# Reshaping a minibinder for a Halobacteriales response regulator

The target is a response regulator of citrate/malate metabolism from Halobacteriales, possibly a single domain of it.

Target sequence: MIKRLDIFAEVTPDAVLDLFDEIRGPVLTAGDVADAFDCSAETARRKLRELEADGRVDSRESRSRIFWWRTDDG

The binder has 76 residues.

Starting design: RHILFPLTNAELDRFAEQTGDDDLVDDILDAIYDVFRSAAESTSTATLAASLSSLAAKHKDDPKGFLAAVRALRNQ

Co-folded model of the target and the binder:
């Protein structure tokens, strides 16, 4: 039962997008997303890039890390 | 609606063009991020975002002044 609920509870682009309106937003790193969902940074980056491709977030690299934020249309 | 970042990539690019200083733009991004990460639990994220947007508008031709103002806001 619990494992089936874990299978159905997944990191989705919409769930990631909602995170930007929580106490940790409006600007996040992939690490922040990974921490919120207890997922890998690779998984978090993949979802963020999906949102970026859809125009829902923007990103900008600063030195050694990438900052992400929700667009006005997102 | 949603709580928004106070600048667009176009505005950040404009700051880089005005100054020729990509390190300054990186400092601005880091400073904004730090405001949100250092905020007390009682501080409204929406209020911080509104304050930062107001500062960005005030300093649209003054990115060094904007950075100083953001750092000062963090110290409140």
């Amino acid at each position: 039962m619990i494992k089936r609920l874990d299978i159905f509870a997944e990191v989705t682009p919409d769930a990631v997008l909602d995170l930007f309106d929580e106490i940790r937003g409006p600007v996040l790193t992939a690490g922040d997303v990974a921490d919120a969902f207890d997922c890998s940074a690779e998984t978090a980056r993949r979802k963020l890039r999906e949102l970026e491709a859809d125009g829902r977030v923007d990103s900008r690299e600063s030195r050694s890390r990438i900052f992400w934020w929700r667009t006005d249309d997102g | 609606r949603h709580i928004l970042f106070p600048l667009t990539n176009a505005e950040l690019d404009r700051f880089a063009e005005q100054t020729g200083d990509d390190d300054l733009v990186d400092d601005i991004l880091d400073a904004i991020y730090d405001v949100f990460r250092s905020a007390a639990e009682s501080t409204s994220t929406a209020t911080l975002a509104a304050s930062l947007s107001s500062l960005a508008a005030k300093h649209k031709d003054d990115p060094k002044g904007f950075l100083a103002a953001v750092r000062a806001l963090r110290n409140q």

The target's site joins the stretch from Phe20 to Asp32 with the strands and loops from Asp58 to Asp72. It offers nonpolar side chains, including Pro26, Val27, Phe67 and Trp69, among arginines and acidic residues.

All structures and binding changes here are computed, not measured. Each variant alters the binder and is compared with the best design so far. Three-letter residue names refer to the target unless marked as the binder's.

## 1. What follows from isoleucine 3 to phenylalanine, leucine 12 to alanine and aspartate 13 to asparagine?

Prediction: The modelled interface deteriorates sharply. In the opening loop, phenylalanine keeps Pro26 but loses a backbone hydrogen bond to Asp21. In helix 1, alanine cannot reach Trp69, and neutral asparagine reduces the Arg60 salt bridge to a hydrogen bond.

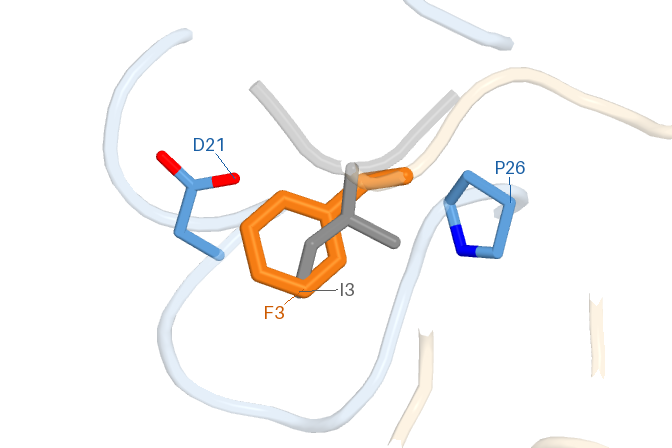
Isoleucine 3 to phenylalanine near Asp21 and Pro26, with the old side chain gray, the new orange and target residues blue. These views use one predicted model apiece and draw its polar contacts as dashes; the text goes by what most predictions agree on, which may be fewer bonds.

## 2. What about isoleucine 3 to valine and phenylalanine 5 to tryptophan?

Prediction: A large predicted loss. Valine also drops the Asp21 bond. Tryptophan adds Pro26 to its Val27 and Trp69 contacts, but binder Phe36 loses Val27, perhaps through crowding.

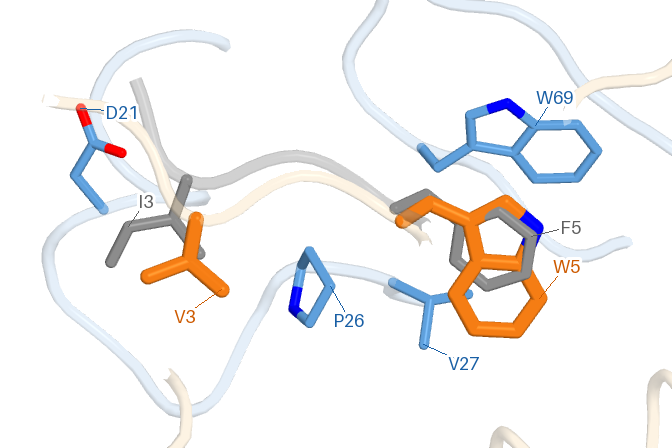
Phenylalanine 5 to tryptophan and isoleucine 3 to valine, with Asp21, Pro26, Val27 and Trp69.

## 3. How do aspartate 13 to asparagine and aspartate 26 to valine fare?

Prediction: Predicted affinity is lower. Valine, in helix 2, touches more residues, including Phe67, but the backbone bond to Ser62 goes. So does the Arg60 salt bridge, and binder Asn9 abandons Ser59, Arg60 and Trp69 for Asp58.

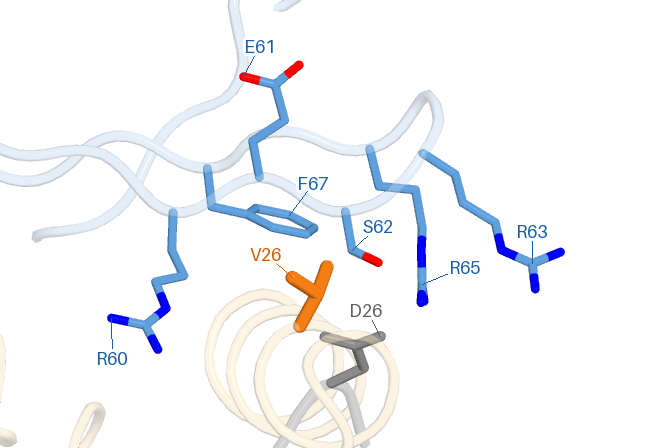
Aspartate 26 to valine, with Arg60, Ser62 and Phe67.

## 4. What comes of asparagine 9 to tyrosine and valine 25 to glutamate?

Prediction: Predicted binding is greatly reduced. Tyrosine, in helix 1, lies against Asp58, Arg60 and Trp69 but lacks asparagine's hydrogen bond to Arg60. Glutamate's new salt bridge to that arginine apparently cannot compensate.

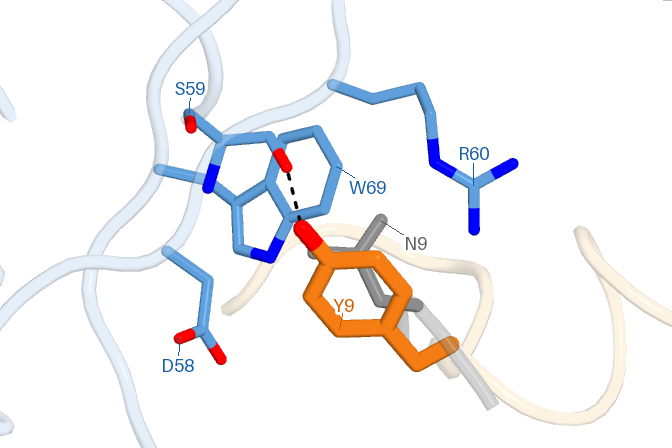
Asparagine 9 to tyrosine, with Asp58, Ser59, Arg60 and Trp69.

## 5. And leucine 4 to alanine with phenylalanine 5 to leucine?

Prediction: The modelled interface deteriorates badly. Alanine only grazes Asp72, where leucine rested. The new leucine still meets Val27 and Trp69, though it may cover them less well than an aromatic ring.

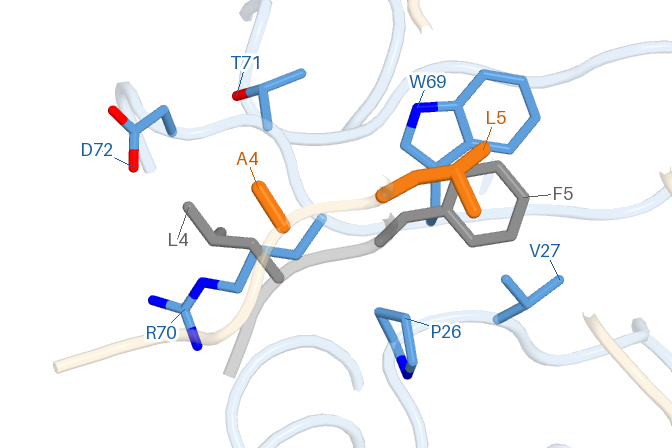
Phenylalanine 5 to leucine and leucine 4 to alanine, with Val27, Trp69 and Asp72.

## 6. What do leucine 7 to lysine, aspartate 13 to asparagine and aspartate 30 to serine do?

Prediction: Predicted affinity is much lower. Lysine forms no lasting contact. Removing both acids costs salt bridges to Arg60, Arg63 and Arg65, probably leaving this positive surface poorly matched.

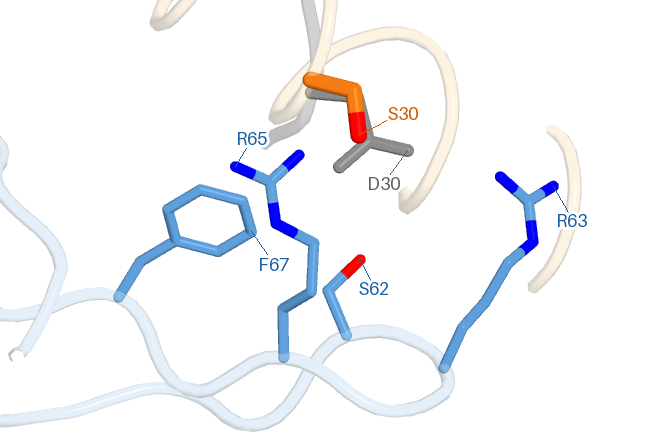
Aspartate 30 to serine, with Ser62, Arg63, Arg65 and Phe67.

## 7. What about phenylalanine 5 to tyrosine, aspartate 27 to isoleucine and alanine 40 to proline?

Prediction: A predicted gain, and all three substitutions carry forward. Tyrosine keeps a ring against Val27 and Trp69, while isoleucine and proline make no stable target contact. Arg63 actually loses its salt bridges to binder positions 27 and 30, so the contacts leave the gain unexplained.

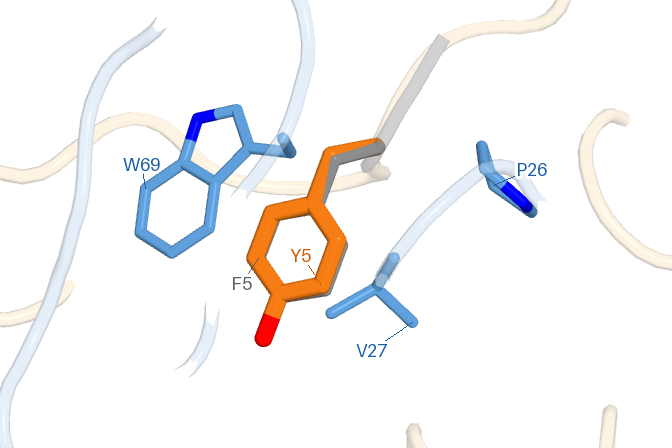
Phenylalanine 5 to tyrosine, with Pro26, Val27 and Trp69.

## 8. How do asparagine 9 to tyrosine and valine 25 to glutamate fare on this background?

Prediction: The predicted loss is again large. The binder shifts, and tyrosine only brushes Arg60 and Trp69. Glutamate pairs with Arg60, but asparagine's hydrogen bonds to Ser59 and Arg60 are gone.

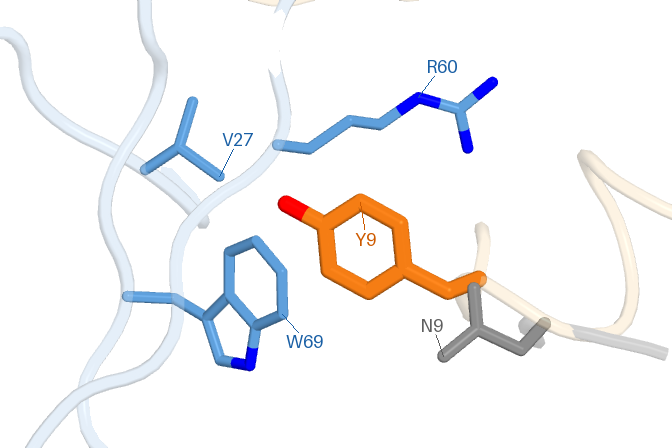
Asparagine 9 to tyrosine near Val27, Arg60 and Trp69, with the old binder laid onto the new pose.

## 9. What follows from aspartate 23 to glutamate, aspartate 30 to asparagine and phenylalanine 36 to tyrosine?

Prediction: Predicted binding is strongly reduced. Along helix 2, glutamate gains a salt bridge to Arg63, while asparagine exchanges the Arg65 salt bridge for hydrogen bonds. Tyrosine adds Gly25 to its Pro26 and Val27 contacts, though its hydroxyl may suit that nonpolar patch poorly.

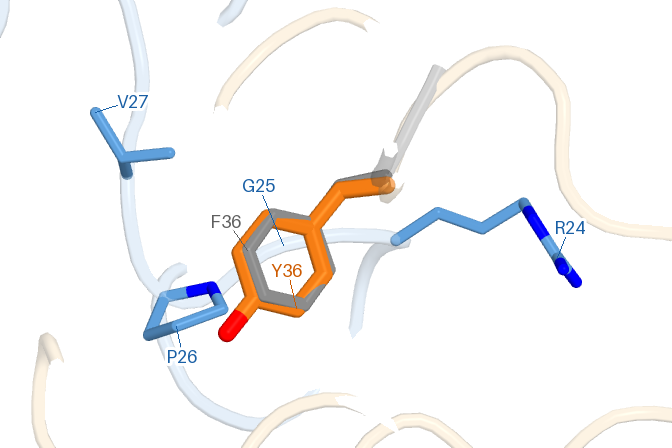
Phenylalanine 36 to tyrosine, with Arg24, Gly25, Pro26 and Val27.

## 10. What about leucine 7 to isoleucine, leucine 29 to methionine and phenylalanine 36 to methionine?

Prediction: The modelled interface deteriorates markedly. Isoleucine loses a faint touch on Trp69, methionine 29 loses Ser62, and methionine 36 trades Val27 for Gly25. Flexible chains may fit less snugly than the originals.

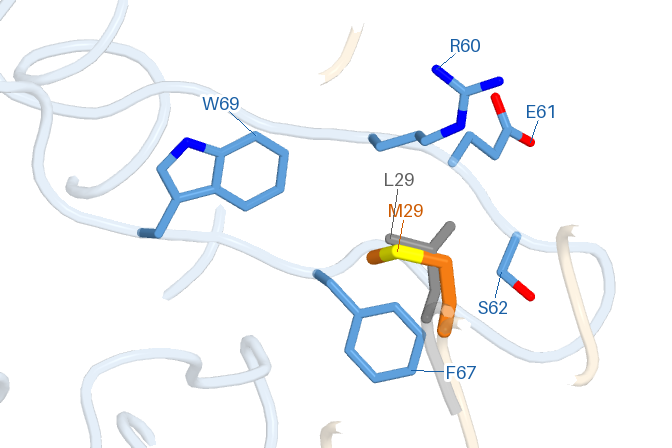
Leucine 29 to methionine, with Arg60, Ser62 and Phe67.

## 11. What comes of isoleucine 3 to arginine and aspartate 26 to asparagine?

Prediction: Predicted affinity is higher, and both substitutions are kept. Arginine leaves Asp21 and Pro26 for a salt bridge with Asp72, while binder Leu4 and Thr45 settle against Pro26. Asparagine touches Ser62 as aspartate did. The new charge pair plausibly helps, although neither substitution is tested alone.

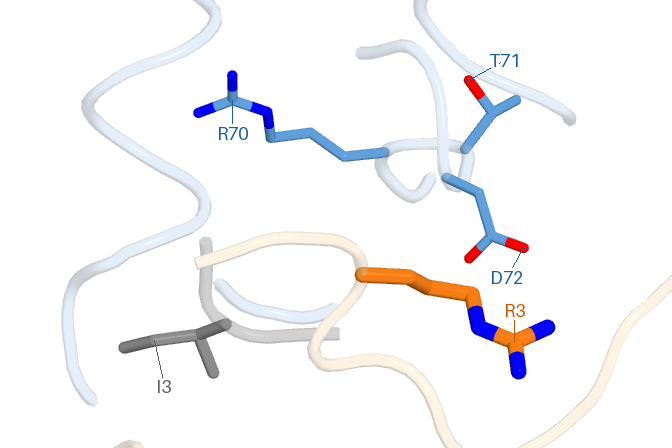
Isoleucine 3 to arginine near Arg70, Thr71 and Asp72, with the old binder laid onto the new pose.

## 12. How do leucine 12 to isoleucine and phenylalanine 36 to isoleucine fare?

Prediction: A large predicted loss, with no reliable placement of the binder. Leucine had rested on Arg60 and phenylalanine on Pro26 and Val27. Isoleucine branches close to the backbone and may fit these helical positions poorly.

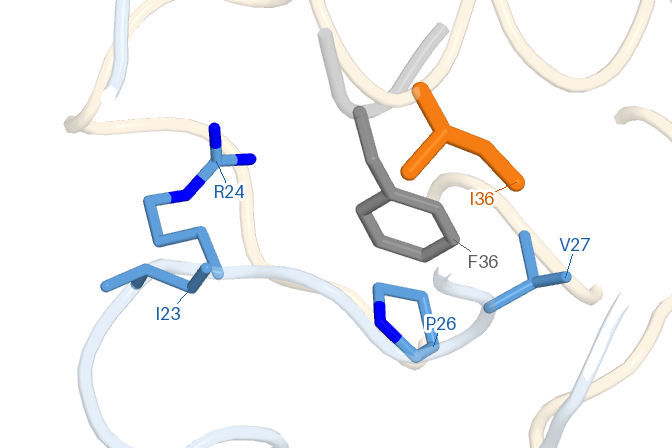
Phenylalanine 36 to isoleucine, with Ile23, Arg24, Pro26 and Val27.

## 13. And asparagine 9 to glycine with threonine 45 to serine?

Prediction: Predicted binding is much reduced. The binder moves, and glycine retains none of asparagine's contacts. In helix 3, serine loses threonine's packing on Glu22, Ile23 and Pro26 and its hydrogen bond to the Ile23 backbone.

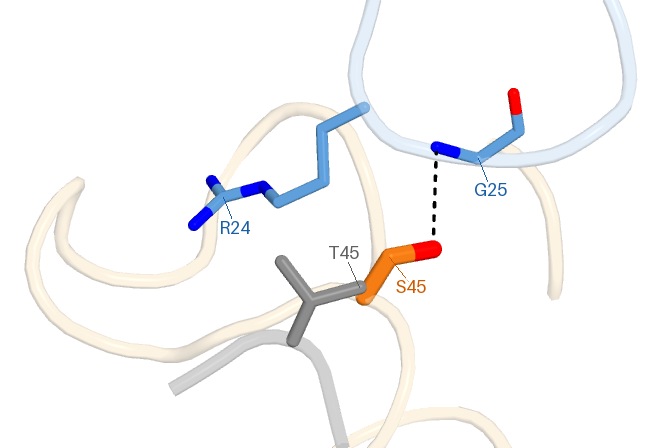
Threonine 45 to serine near Arg24 and Gly25, with the old binder laid onto the new pose.

## 14. What do leucine 12 to tyrosine, alanine 39 to serine and serine 44 to leucine do?

Prediction: The modelled interface deteriorates steeply. Tyrosine adds Trp69 to its Arg60 contact, but binder Asn9 loses a backbone bond to Arg60. In the loop after helix 2, serine gives up alanine's hold on Ile23 and Arg24, and leucine finds no partner.

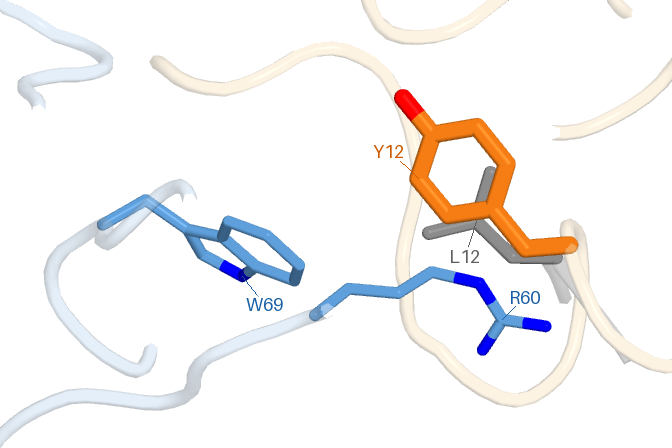
Leucine 12 to tyrosine, with Arg60 and Trp69.

## 15. What about leucine 12 to lysine, isoleucine 27 to glutamate and threonine 45 to aspartate?

Prediction: Predicted affinity is far lower, and the binder's position is uncertain. Judging from the earlier structure, lysine could repel Arg60, and aspartate would bring negative charge near Glu22.

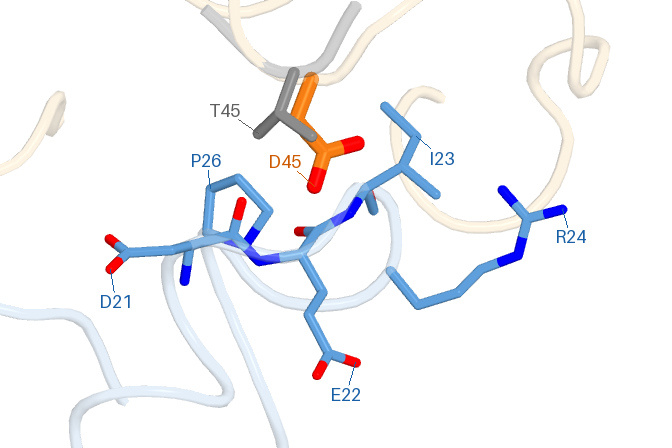
Threonine 45 to aspartate near Glu22, Ile23 and Pro26, with the variant laid onto the earlier design's pose.

## 16. What follows from leucine 12 to methionine, aspartate 23 to glutamate and threonine 45 to serine?

Prediction: The predicted loss is large. Methionine and glutamate preserve the contacts with Arg60 and Arg63, respectively. Serine only skims Ile23 and Gly25, suggesting that threonine's methyl group matters.

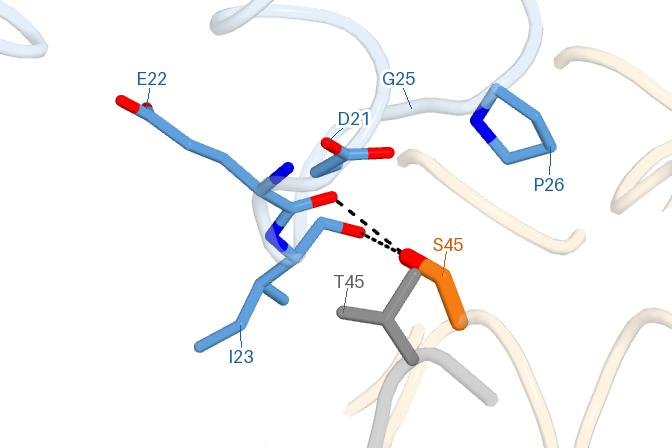
Threonine 45 to serine, with Glu22, Ile23, Gly25 and Pro26.

## 17. How do arginine 3 to isoleucine, asparagine 9 to lysine and serine 44 to threonine fare?

Prediction: Predicted binding is severely reduced. Isoleucine forfeits the Asp72 salt bridge, and threonine just grazes Arg24. Lysine touches Asp58 and Trp69 but makes none of asparagine's hydrogen bonds.

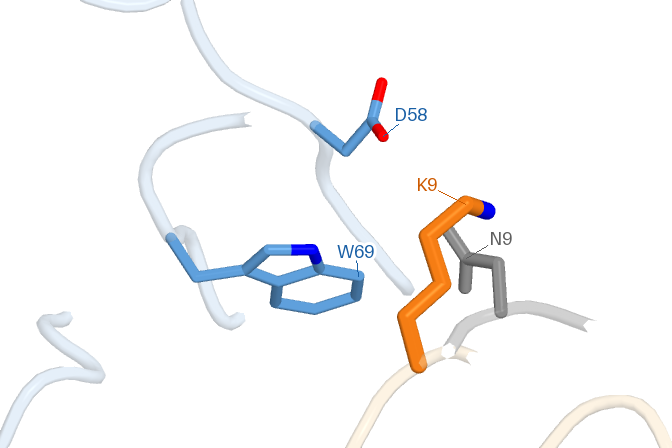
Asparagine 9 to lysine near Asp58 and Trp69, with the old binder laid onto the new pose.

## What this target wants

The best design overall is variant 11, whose Arg3, Tyr5, Asn26, Ile27 and Pro40 distinguish it from the start. Its interface is confidently modelled and its predicted binding is improved.

Final design: RHRLYPLTNAELDRFAEQTGDDDLVNIILDAIYDVFRSAPESTSTATLAASLSSLAAKHKDDPKGFLAAVRALRNQ

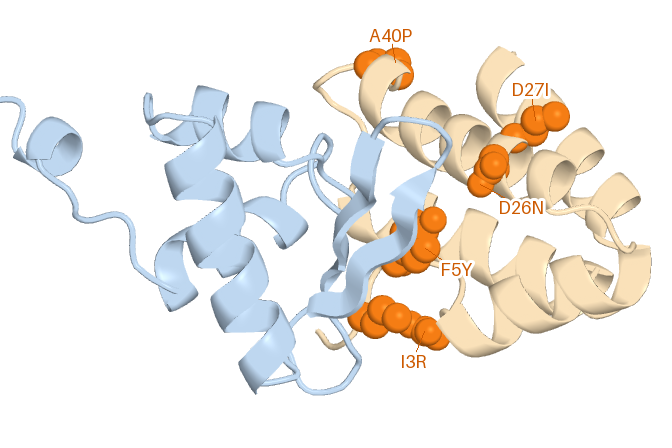
The final complex, with the target pale blue, the binder pale orange and changed side chains as orange spheres.

Because substitutions always come in groups, preferences at single positions are inferences. The predictions favor binder aromatics on the nonpolar patches: Tyr5 on Val27 and Trp69, and Phe36 on Pro26 and Val27. They also favor binder Leu12 and Leu29 against Arg60, and binder Thr45 against Ile23 and Pro26.

The favored polar partners are binder Asn9 bonding to Ser59 and Arg60, binder Asp13 and Asp30 facing Arg60 and Arg65, and binder Arg3 facing Asp72. Binder Tyr33 and Arg37 both engage Asp32, but are never varied.

The predictions argue against neutralizing binder position 13 or 30, or replacing position 9, 12, 36 or 45, even conservatively: every variant doing so shows a predicted loss. Extra contacts and new salt bridges do not by themselves ensure a predicted gain.